# A helical minibinder against a DUF1801 domain

The surface this binder covers is made of two neighboring helices and the loops beside them, on a DUF1801 domain-containing protein from Bacteroidota. Aromatic and aliphatic side chains run across its middle, and acidic residues sit around the edges. The binder, 69 residues long, lays its second and third helices over this patch.

Target sequence: MKAIDEFYHRQPEPQRAYFLFLREFILGIDPLINESLKYGMPFFSVNGKMFCYLWFHKKYRLPYFGIVEGTLVCDDDFIAEKRARMKILLIESYDDLPLGKIQTTITALLPHYI

Starting binder sequence: MRRRRRRRRRRREILRRMLAILDRAERNPRSGASRRRIRFMRQFARFLFERGSEYAFERFRQFFRRIFQ

Modelled complex:
Amino acid sequence: MKAIDEFYHRQPEPQRAYFLFLREFILGIDPLINESLKYGMPFFSVNGKMFCYLWFHKKYRLPYFGIVEGTLVCDDDFIAEKRARMKILLIESYDDLPLGKIQTTITALLPHYI
Amino acid sequence: MRRRRRRRRRRREILRRMLAILDRAERNPRSGASRRRIRFMRQFARFLFERGSEYAFERFRQFFRRIFQ
């Protein structure tokens, strides 16, 4: 089993479901998107450049969708907190994944990396 | 144009069948999928039918099979 697969399967519920489903969703947006485990976190790349990732916010106990180049995102729902460049979208609804927002954001980002 | 319409009709048929499978799984306490995963899968199916590419929808069909097999 590859390290990235083990990362996903090792997560406790409900985080495991969030990560597995968002993983499949992001990979399905474009066939050029690849995944890797970097810094202990699942990252997604195009043309060898990492552009987004998934992680867990310990303080809020919520999963989040992170953007490496946060300055490319105009959506106010993405927050920086103390991050110098990255921005994140907290996944606040237990039963309602923000699929439209994620797809719109990634679609707008991809031309910068292709 | 007729080819795109046929693919859309085919995708709608597939969506209906997947939603029916999800409805049965939700009613069956012995199913292999949790209620959360069923809700996410339903959300995926509907979203990708409306706003997903052919690639996204086909990839989702494979993912669907992994959950329910």

Every structure here is computed, and every verdict on binding comes from a predicted score for the interface rather than a measurement. Each round edits the binder and compares the result with the working design, the best one so far.

## The loop edge and the third helix

Round 1 makes the edit Arg36→Gln in the binder's second helix, where the arginine rests against target Pro14 and Ala17. Predicted affinity rises, and this becomes the working design. Gln36 lies on target Tyr94 instead. Binder Phe40 also reaches Tyr94, and binder Gln43 gains a hydrogen bond to that residue's backbone while losing touch with target Asp96. The benefit may come from this small resettling against the target's loop more than from glutamine itself.

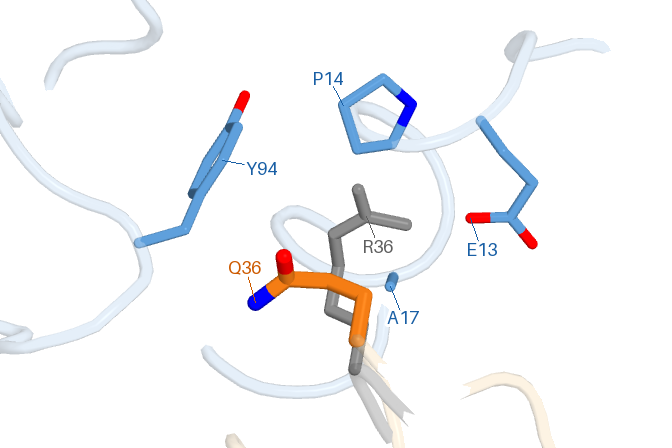
Arg36→Gln, with the old side chain in gray, the new one in orange, and target Glu13, Pro14, Ala17 and Tyr94 in blue. Each close-up shows one of several predicted models, with close polar atoms joined by dashes; some don't hold up in repeat predictions, and the text doesn't count them.

Round 2 moves to the third helix with Ala56→Thr. The alanine only grazes target Gly28. The variant is expected to be a much weaker binder and has no reliable docked position. A glycine lets another helix come very close, so there is probably no room for a branched side chain, and threonine is also a poorer helix former.

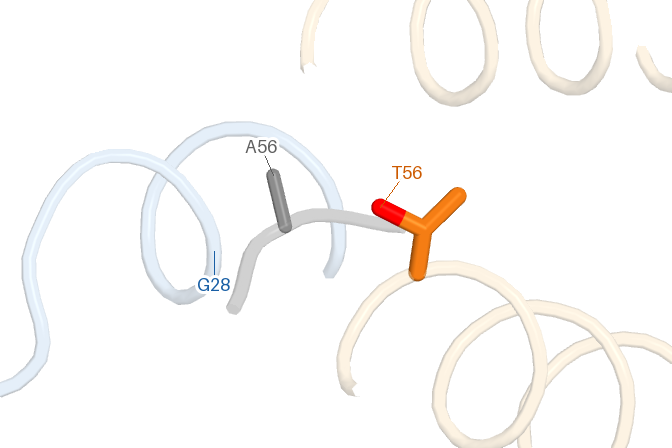
Ala56→Thr beside target Gly28, with the variant overlaid on the earlier design's pose.

In round 3 the edit is Arg59→Ala, one turn along. This arginine forms a salt bridge with target Glu24 and leans on target Leu27. Predicted affinity falls sharply, and the binder can no longer be placed with confidence. Alanine offers neither the charge nor the long aliphatic stem, and either loss could matter.

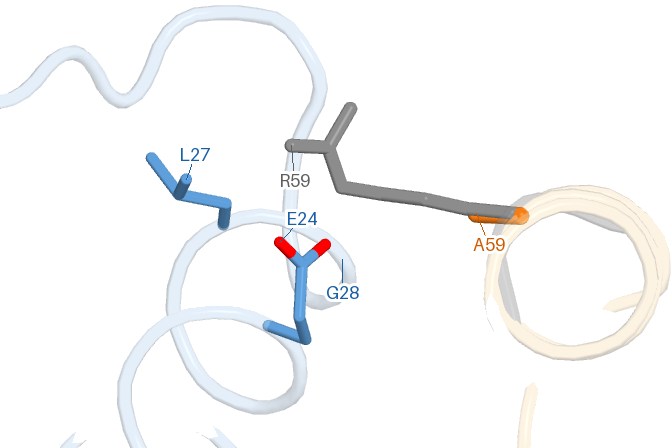
Arg59→Ala overlaid on the earlier pose, near target Glu24, Leu27 and Gly28.

Round 4 combines Phe40→Met + Tyr55→Phe. Phe40 sits among target Ala17, Tyr18, Phe21, Tyr94 and Leu97, while Tyr55 covers target Gly28, Asp30 and Pro31. The pair is superior by the score, and both edits are carried forward. Met40 keeps the same neighbors except Ala17, and Phe55 stays on Gly28 and Pro31 but leaves Asp30. A flexible methionine may fit the aromatic pocket more comfortably, or the ring at 55 may sit better without its hydroxyl. The two effects cannot be separated.

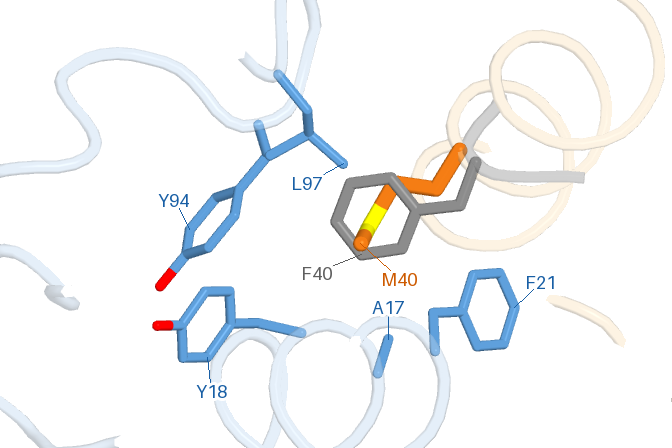
Phe40→Met among target Ala17, Tyr18, Phe21, Tyr94 and Leu97.

Round 5 tries Phe64→Val, at a third-helix position with no consistent contact with the target. The edit is expected to hurt badly, and no dependable complex emerges. Interface contacts do not explain this. The ring may help hold the binder's own helices together, which a small, branched valine would do poorly.

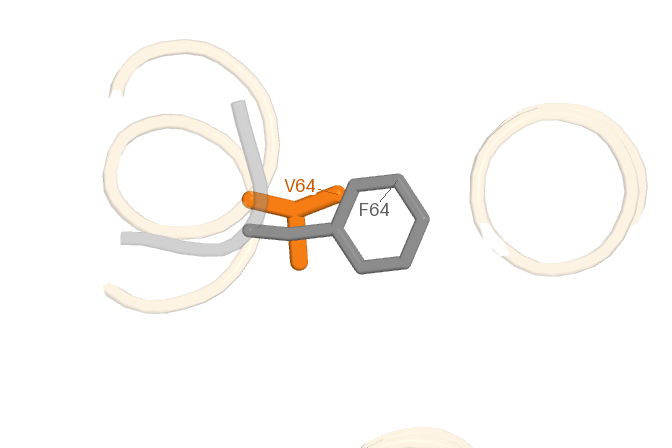
Phe64→Val, with no target residue near enough to draw.

## The middle of the second helix and the Glu24 edge

Round 6 is Phe47→Gly. The ring bridges the two target helices, touching Phe25 on one and Leu99, Gly100 and Gln103 on the other. This design is far inferior by the score, and its placement is uncertain. Glycine removes all of that packing and loosens the helix as well, so the binder has probably lost an anchor.

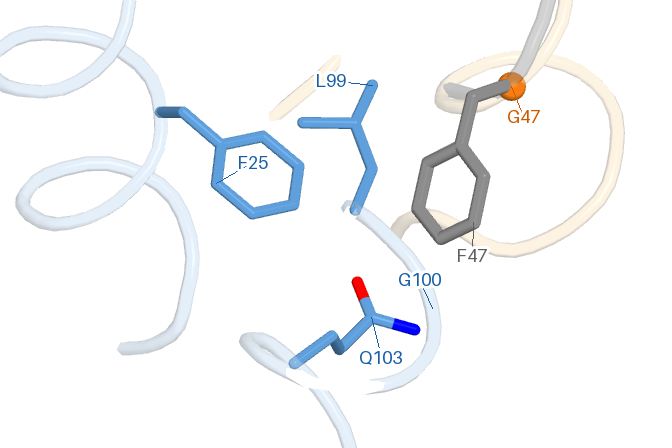
Phe47→Gly overlaid on the earlier pose, with target Phe25, Leu99, Gly100 and Gln103.

Round 7 pairs Met41→Ile + Gln43→Asn. Met41 lies against target Phe21. Gln43 hydrogen-bonds to the backbone of target Tyr94 and Leu97, and rests against Asp95 and Leu97. Predicted affinity drops steeply, leaving no trustworthy pose. Both replacements have less reach and suit a helix less well, but this round cannot apportion the blame.

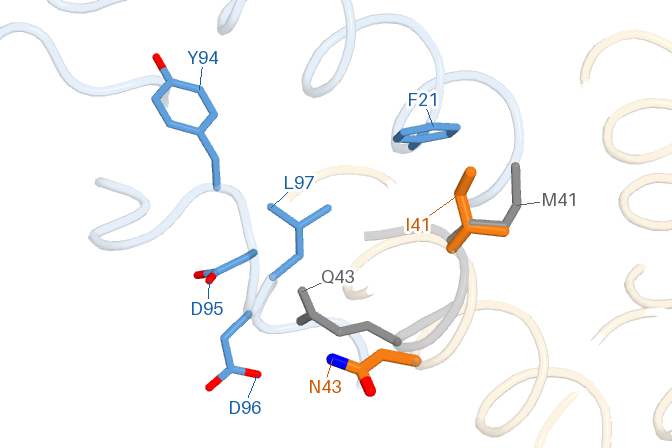
Gln43→Asn and Met41→Ile, with target Phe21 and the stretch from Tyr94 to Leu97.

With Arg59→Leu, round 8 returns to the arginine that pairs with target Glu24 and touches Leu27. The result is expected to be a far weaker binder, again without a settled position on the target. Leucine could in principle supply nonpolar contact with Leu27, yet it does not make up for arginine any more than alanine does. That points toward the charge, or the reach needed to deliver it.

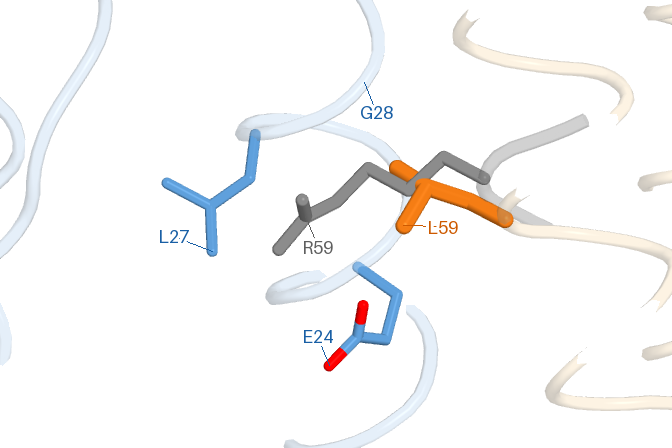
Arg59→Leu next to target Glu24, Leu27 and Gly28.

Round 9 changes two third-helix neighbors, Phe55→Leu + Arg59→Phe. Phe55 lies over target Gly28 and Pro31, and Arg59 holds its bridge to Glu24 beside Leu27. Together the edits are expected to hurt severely, and the docking becomes unreliable. Losing the arginine could account for this, given the earlier rounds, so little can be concluded about leucine at 55.

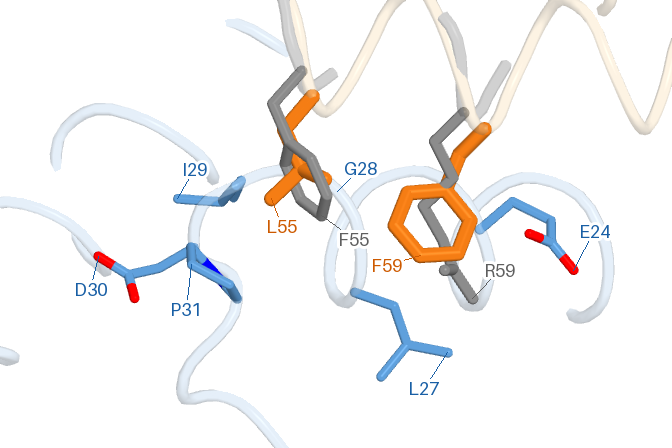
Phe55→Leu and Arg59→Phe, facing target Glu24 and the stretch from Leu27 to Pro31.

Round 10 enlarges two side chains with Met41→Trp + Phe47→Tyr. The methionine touches target Phe21, and the phenylalanine contacts target Phe25, Leu99, Gly100 and Gln103. The variant is inferior by the score and is set aside. Trp41 still meets Phe21, and Tyr47 keeps its neighbors while adding a hydrogen bond to Gln103, but binder Gln43 slips off target Asp95. Added bulk may shift the helix, though either edit could be responsible.

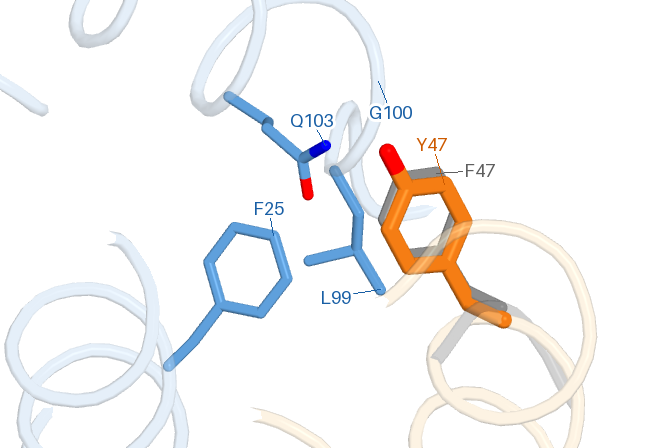
Phe47→Tyr with target Phe25, Leu99, Gly100 and Gln103.

Round 11 tests Gln43→Asn alone, at the residue that bonds to the backbone of target Tyr94 and Leu97 and lies against Asp95. Predicted affinity falls a long way. Asn43 merely brushes target Asp95, Asp96 and Leu99, with the hydrogen bonds gone, and binder Gln36 and Met40 both lose Tyr94. The same amide on a stem one carbon shorter apparently cannot reach the loop, and the neighboring contacts loosen with it. This edit could explain round 7 without any contribution from Ile41.

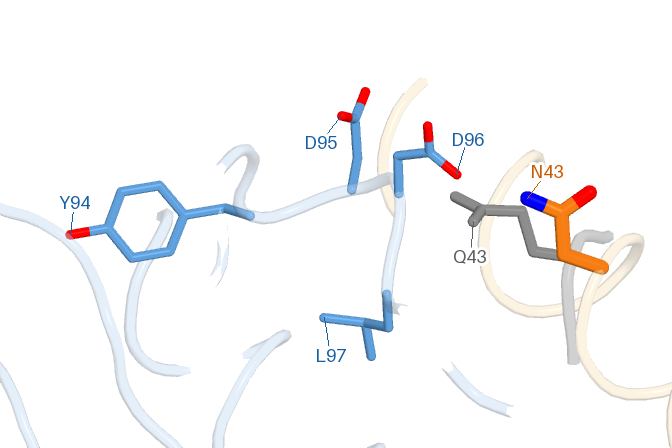
Gln43→Asn beside target Tyr94, Asp95, Asp96 and Leu97.

Round 12 puts Phe47→Ser at the site lined by target Phe25, Leu99, Gly100 and Gln103. A much weaker binder is expected, and no convincing arrangement of the complex appears. Serine is less flexible than glycine but still leaves the site largely empty, which suggests that the missing ring is the problem they share.

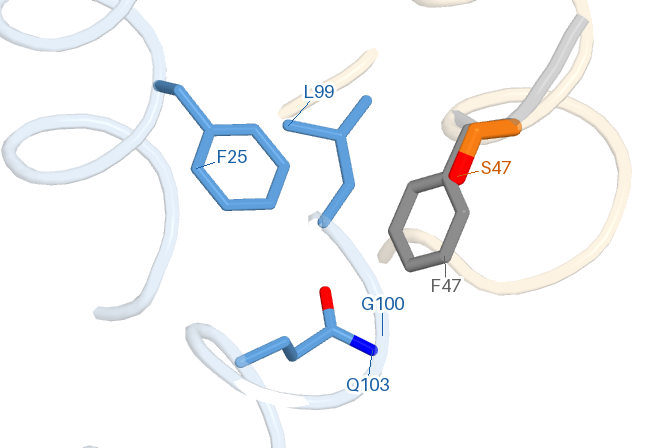
Phe47→Ser overlaid on the earlier pose, near target Phe25, Leu99, Gly100 and Gln103.

In round 13, Gln43→Phe replaces the amide bonded to the backbone of target Tyr94 and Leu97 with an aromatic ring. The design is greatly inferior by the score and cannot be docked with any certainty. Phenylalanine has length but cannot make those hydrogen bonds, whereas asparagine has the amide but lacks length. The position seems to need both.

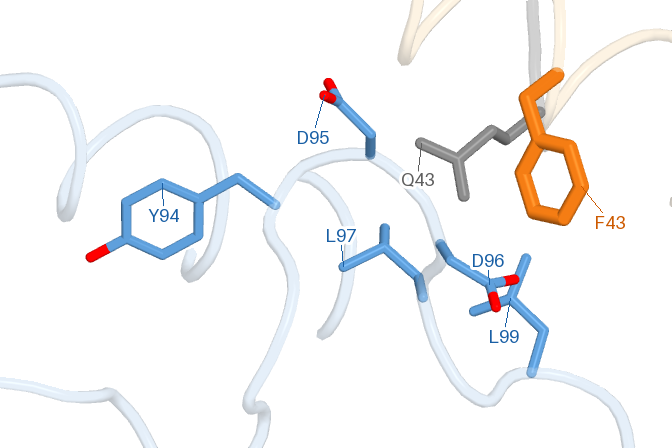
Gln43→Phe with target Tyr94, Asp95, Asp96, Leu97 and Leu99.

## The central patch and its rims

Round 14 makes the edit Phe44→Ile in the middle of the interface, where the ring is surrounded by target Phe21, Leu22, Phe25, Leu97 and Leu99. The variant is expected to be a stronger binder and takes over as the working design. Ile44 retains Phe21, Leu97 and Leu99 but no longer reaches Leu22 or Phe25. Binder Gln43 gains a hydrogen bond to the backbone of target Asp96, while binder Arg66 gives up its salt bridge to target Glu24. A smaller hydrophobic side chain may let the helix settle closer to the loop, so that a better fit outweighs the lost contacts.

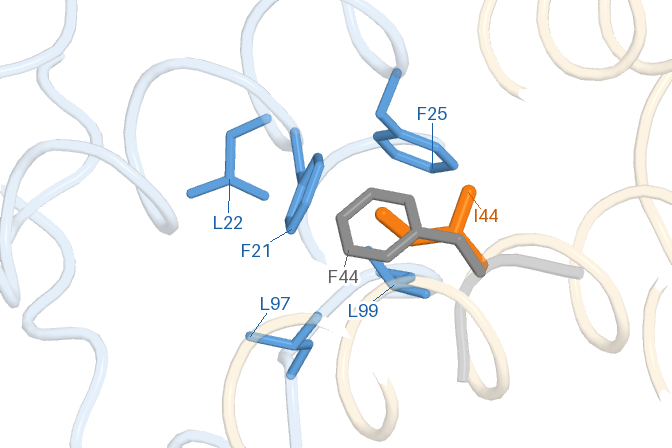
Phe44→Ile among target Phe21, Leu22, Phe25, Leu97 and Leu99.

Round 15 introduces Leu48→Tyr + Phe55→Tyr. Leu48 rests on target Phe25, and Phe55 on target Gly28 and Pro31. Predicted affinity falls markedly. Tyr48 stays on Phe25 and hydrogen-bonds to its backbone, while Tyr55 bonds to the backbone of target Leu27 and regains Asp30. Elsewhere, binder Gln43 loses its bond to Asp96, Ile44 leaves Leu97, and Arg51 loses its backbone hydrogen bond with target Gln103. The new bonds seem to come at the price of tilting the second helix away. Since the starting design accommodates Tyr55, Tyr48 is the likelier cause, but it is not tested alone.

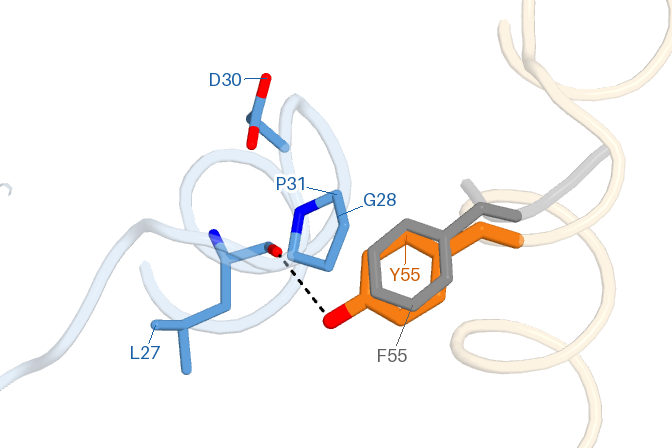
Phe55→Tyr beside target Leu27, Gly28, Asp30 and Pro31.

Round 16 applies Gln36→Arg, restoring the original residue. In the current working design, Gln36 hydrogen-bonds to the backbone of target Pro14 and touches Ala17 and Tyr94. Predicted affinity is essentially unchanged, and the glutamine stays. Arg36 lies against Pro14 and Tyr94, and binder Arg37 picks up Ala17. Arginine now reaches Tyr94, as it does not at the start, so the advantage seen in round 1 probably depends on the surrounding residues.

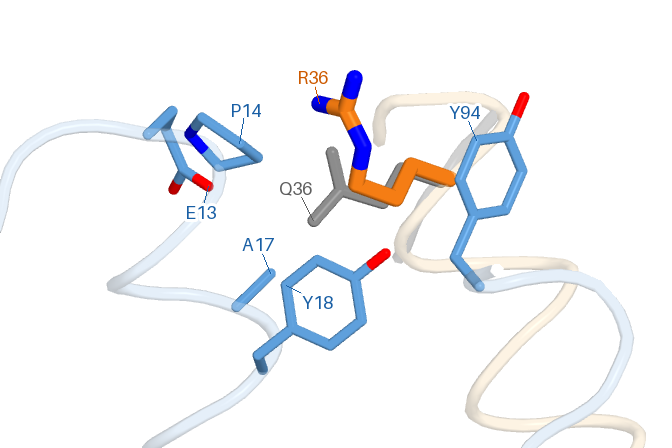
Gln36→Arg near target Glu13, Pro14, Ala17, Tyr18 and Tyr94.

Round 17 looks at the binder's first helix with Arg2→Ser, where the arginine has no lasting contact with the target. The two designs are about level by the score, and the edit is not kept. Serine makes no steady contact either, and a residue so near the chain's end probably contributes little to the fold.

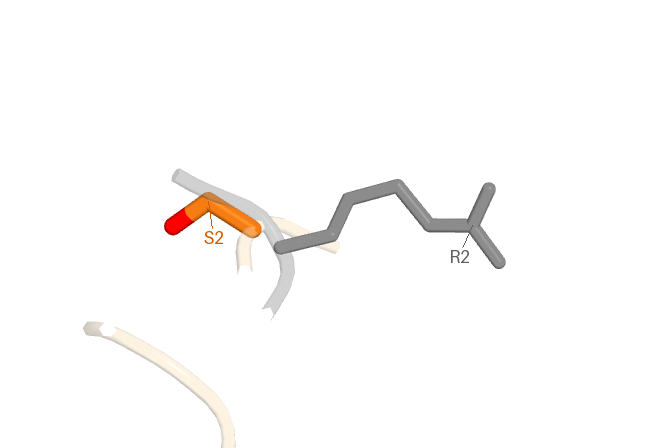
Arg2→Ser, with no target residue within drawing range.

Round 18 joins Phe47→Glu + Arg59→Ala. Phe47 sits on target Phe25, Leu99, Gly100 and Gln103, and Arg59 engages target Glu24 and Leu27. The combination is expected to hurt greatly, and it yields no credible pose. A carboxylate is a poor match for a mostly nonpolar site, but Arg59→Ala alone is already very costly in round 3, so the glutamate's share is unknown.

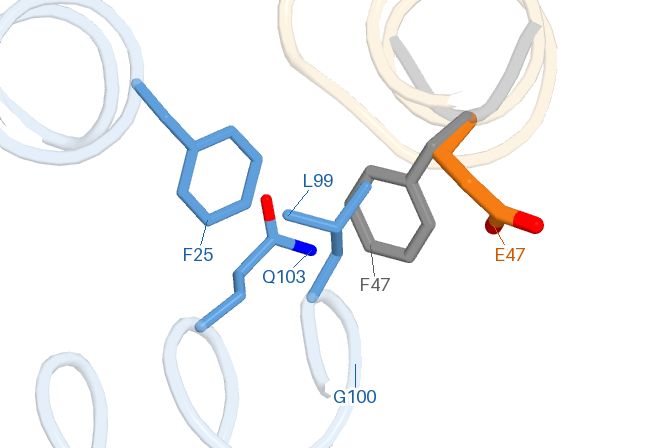
Phe47→Glu overlaid on the earlier pose, with target Phe25, Leu99, Gly100 and Gln103.

Round 19 takes Phe47→Tyr by itself, again at the ring lying on target Phe25, Leu99, Gly100 and Gln103. The edit is expected neither to help nor to hurt, so Phe47 remains. Tyrosine preserves the packing and hydrogen-bonds to Gln103, a gain perhaps offset by taking the hydroxyl out of water. This shifts suspicion for round 10 toward Trp41, although position 44 differs between the two backgrounds.

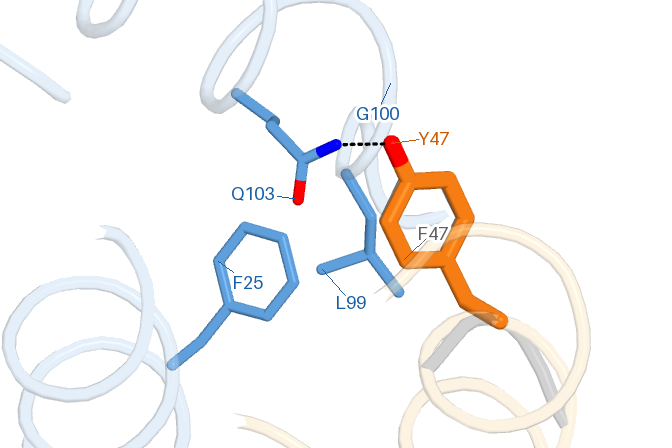
Phe47→Tyr against target Phe25, Leu99, Gly100 and Gln103.

## What the target wants from a binder

The best design overall is the one from round 14, carrying Arg36→Gln + Phe40→Met + Phe44→Ile + Tyr55→Phe. It is expected to be a much stronger binder than the starting design, and its interface is predicted with confidence.

Final binder sequence: MRRRRRRRRRRREILRRMLAILDRAERNPRSGASRQRIRMMRQIARFLFERGSEFAFERFRQFFRRIFQ

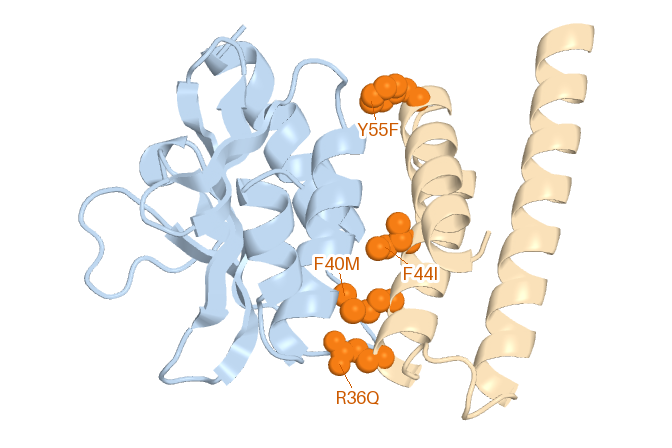
The whole final complex, with the target in pale blue, the binder in pale orange, and side chains that differ from the start as orange spheres.

The predictions favor a well-fitted hydrophobic stripe on the binder's second helix. Position 47 needs an aromatic ring, phenylalanine or tyrosine, between target Phe25 and Leu99. Isoleucine is preferred to phenylalanine at 44, over target Phe21, Leu97 and Leu99. Met40, Met41 and Leu48 complete the stripe, though the evidence for them comes only from paired edits.

Polar side chains appear to secure the two sides. Glutamine at 43 has the reach and the amide to bond to the target backbone from Tyr94 to Leu97, and arginine at 59 meets target Glu24. Near target Gly28, the predictions favor a small alanine at 56, with a ring at 55 beside it. Position 36 accepts glutamine or arginine in the final setting.

The changes to avoid, on these predictions, are shrinking Phe47, shortening Gln43 or making it nonpolar, removing the charge at 59, crowding position 56, and probably adding bulky aromatics at 41 or 48. Phe64 is also best left in place, even though it makes no steady contact with the target.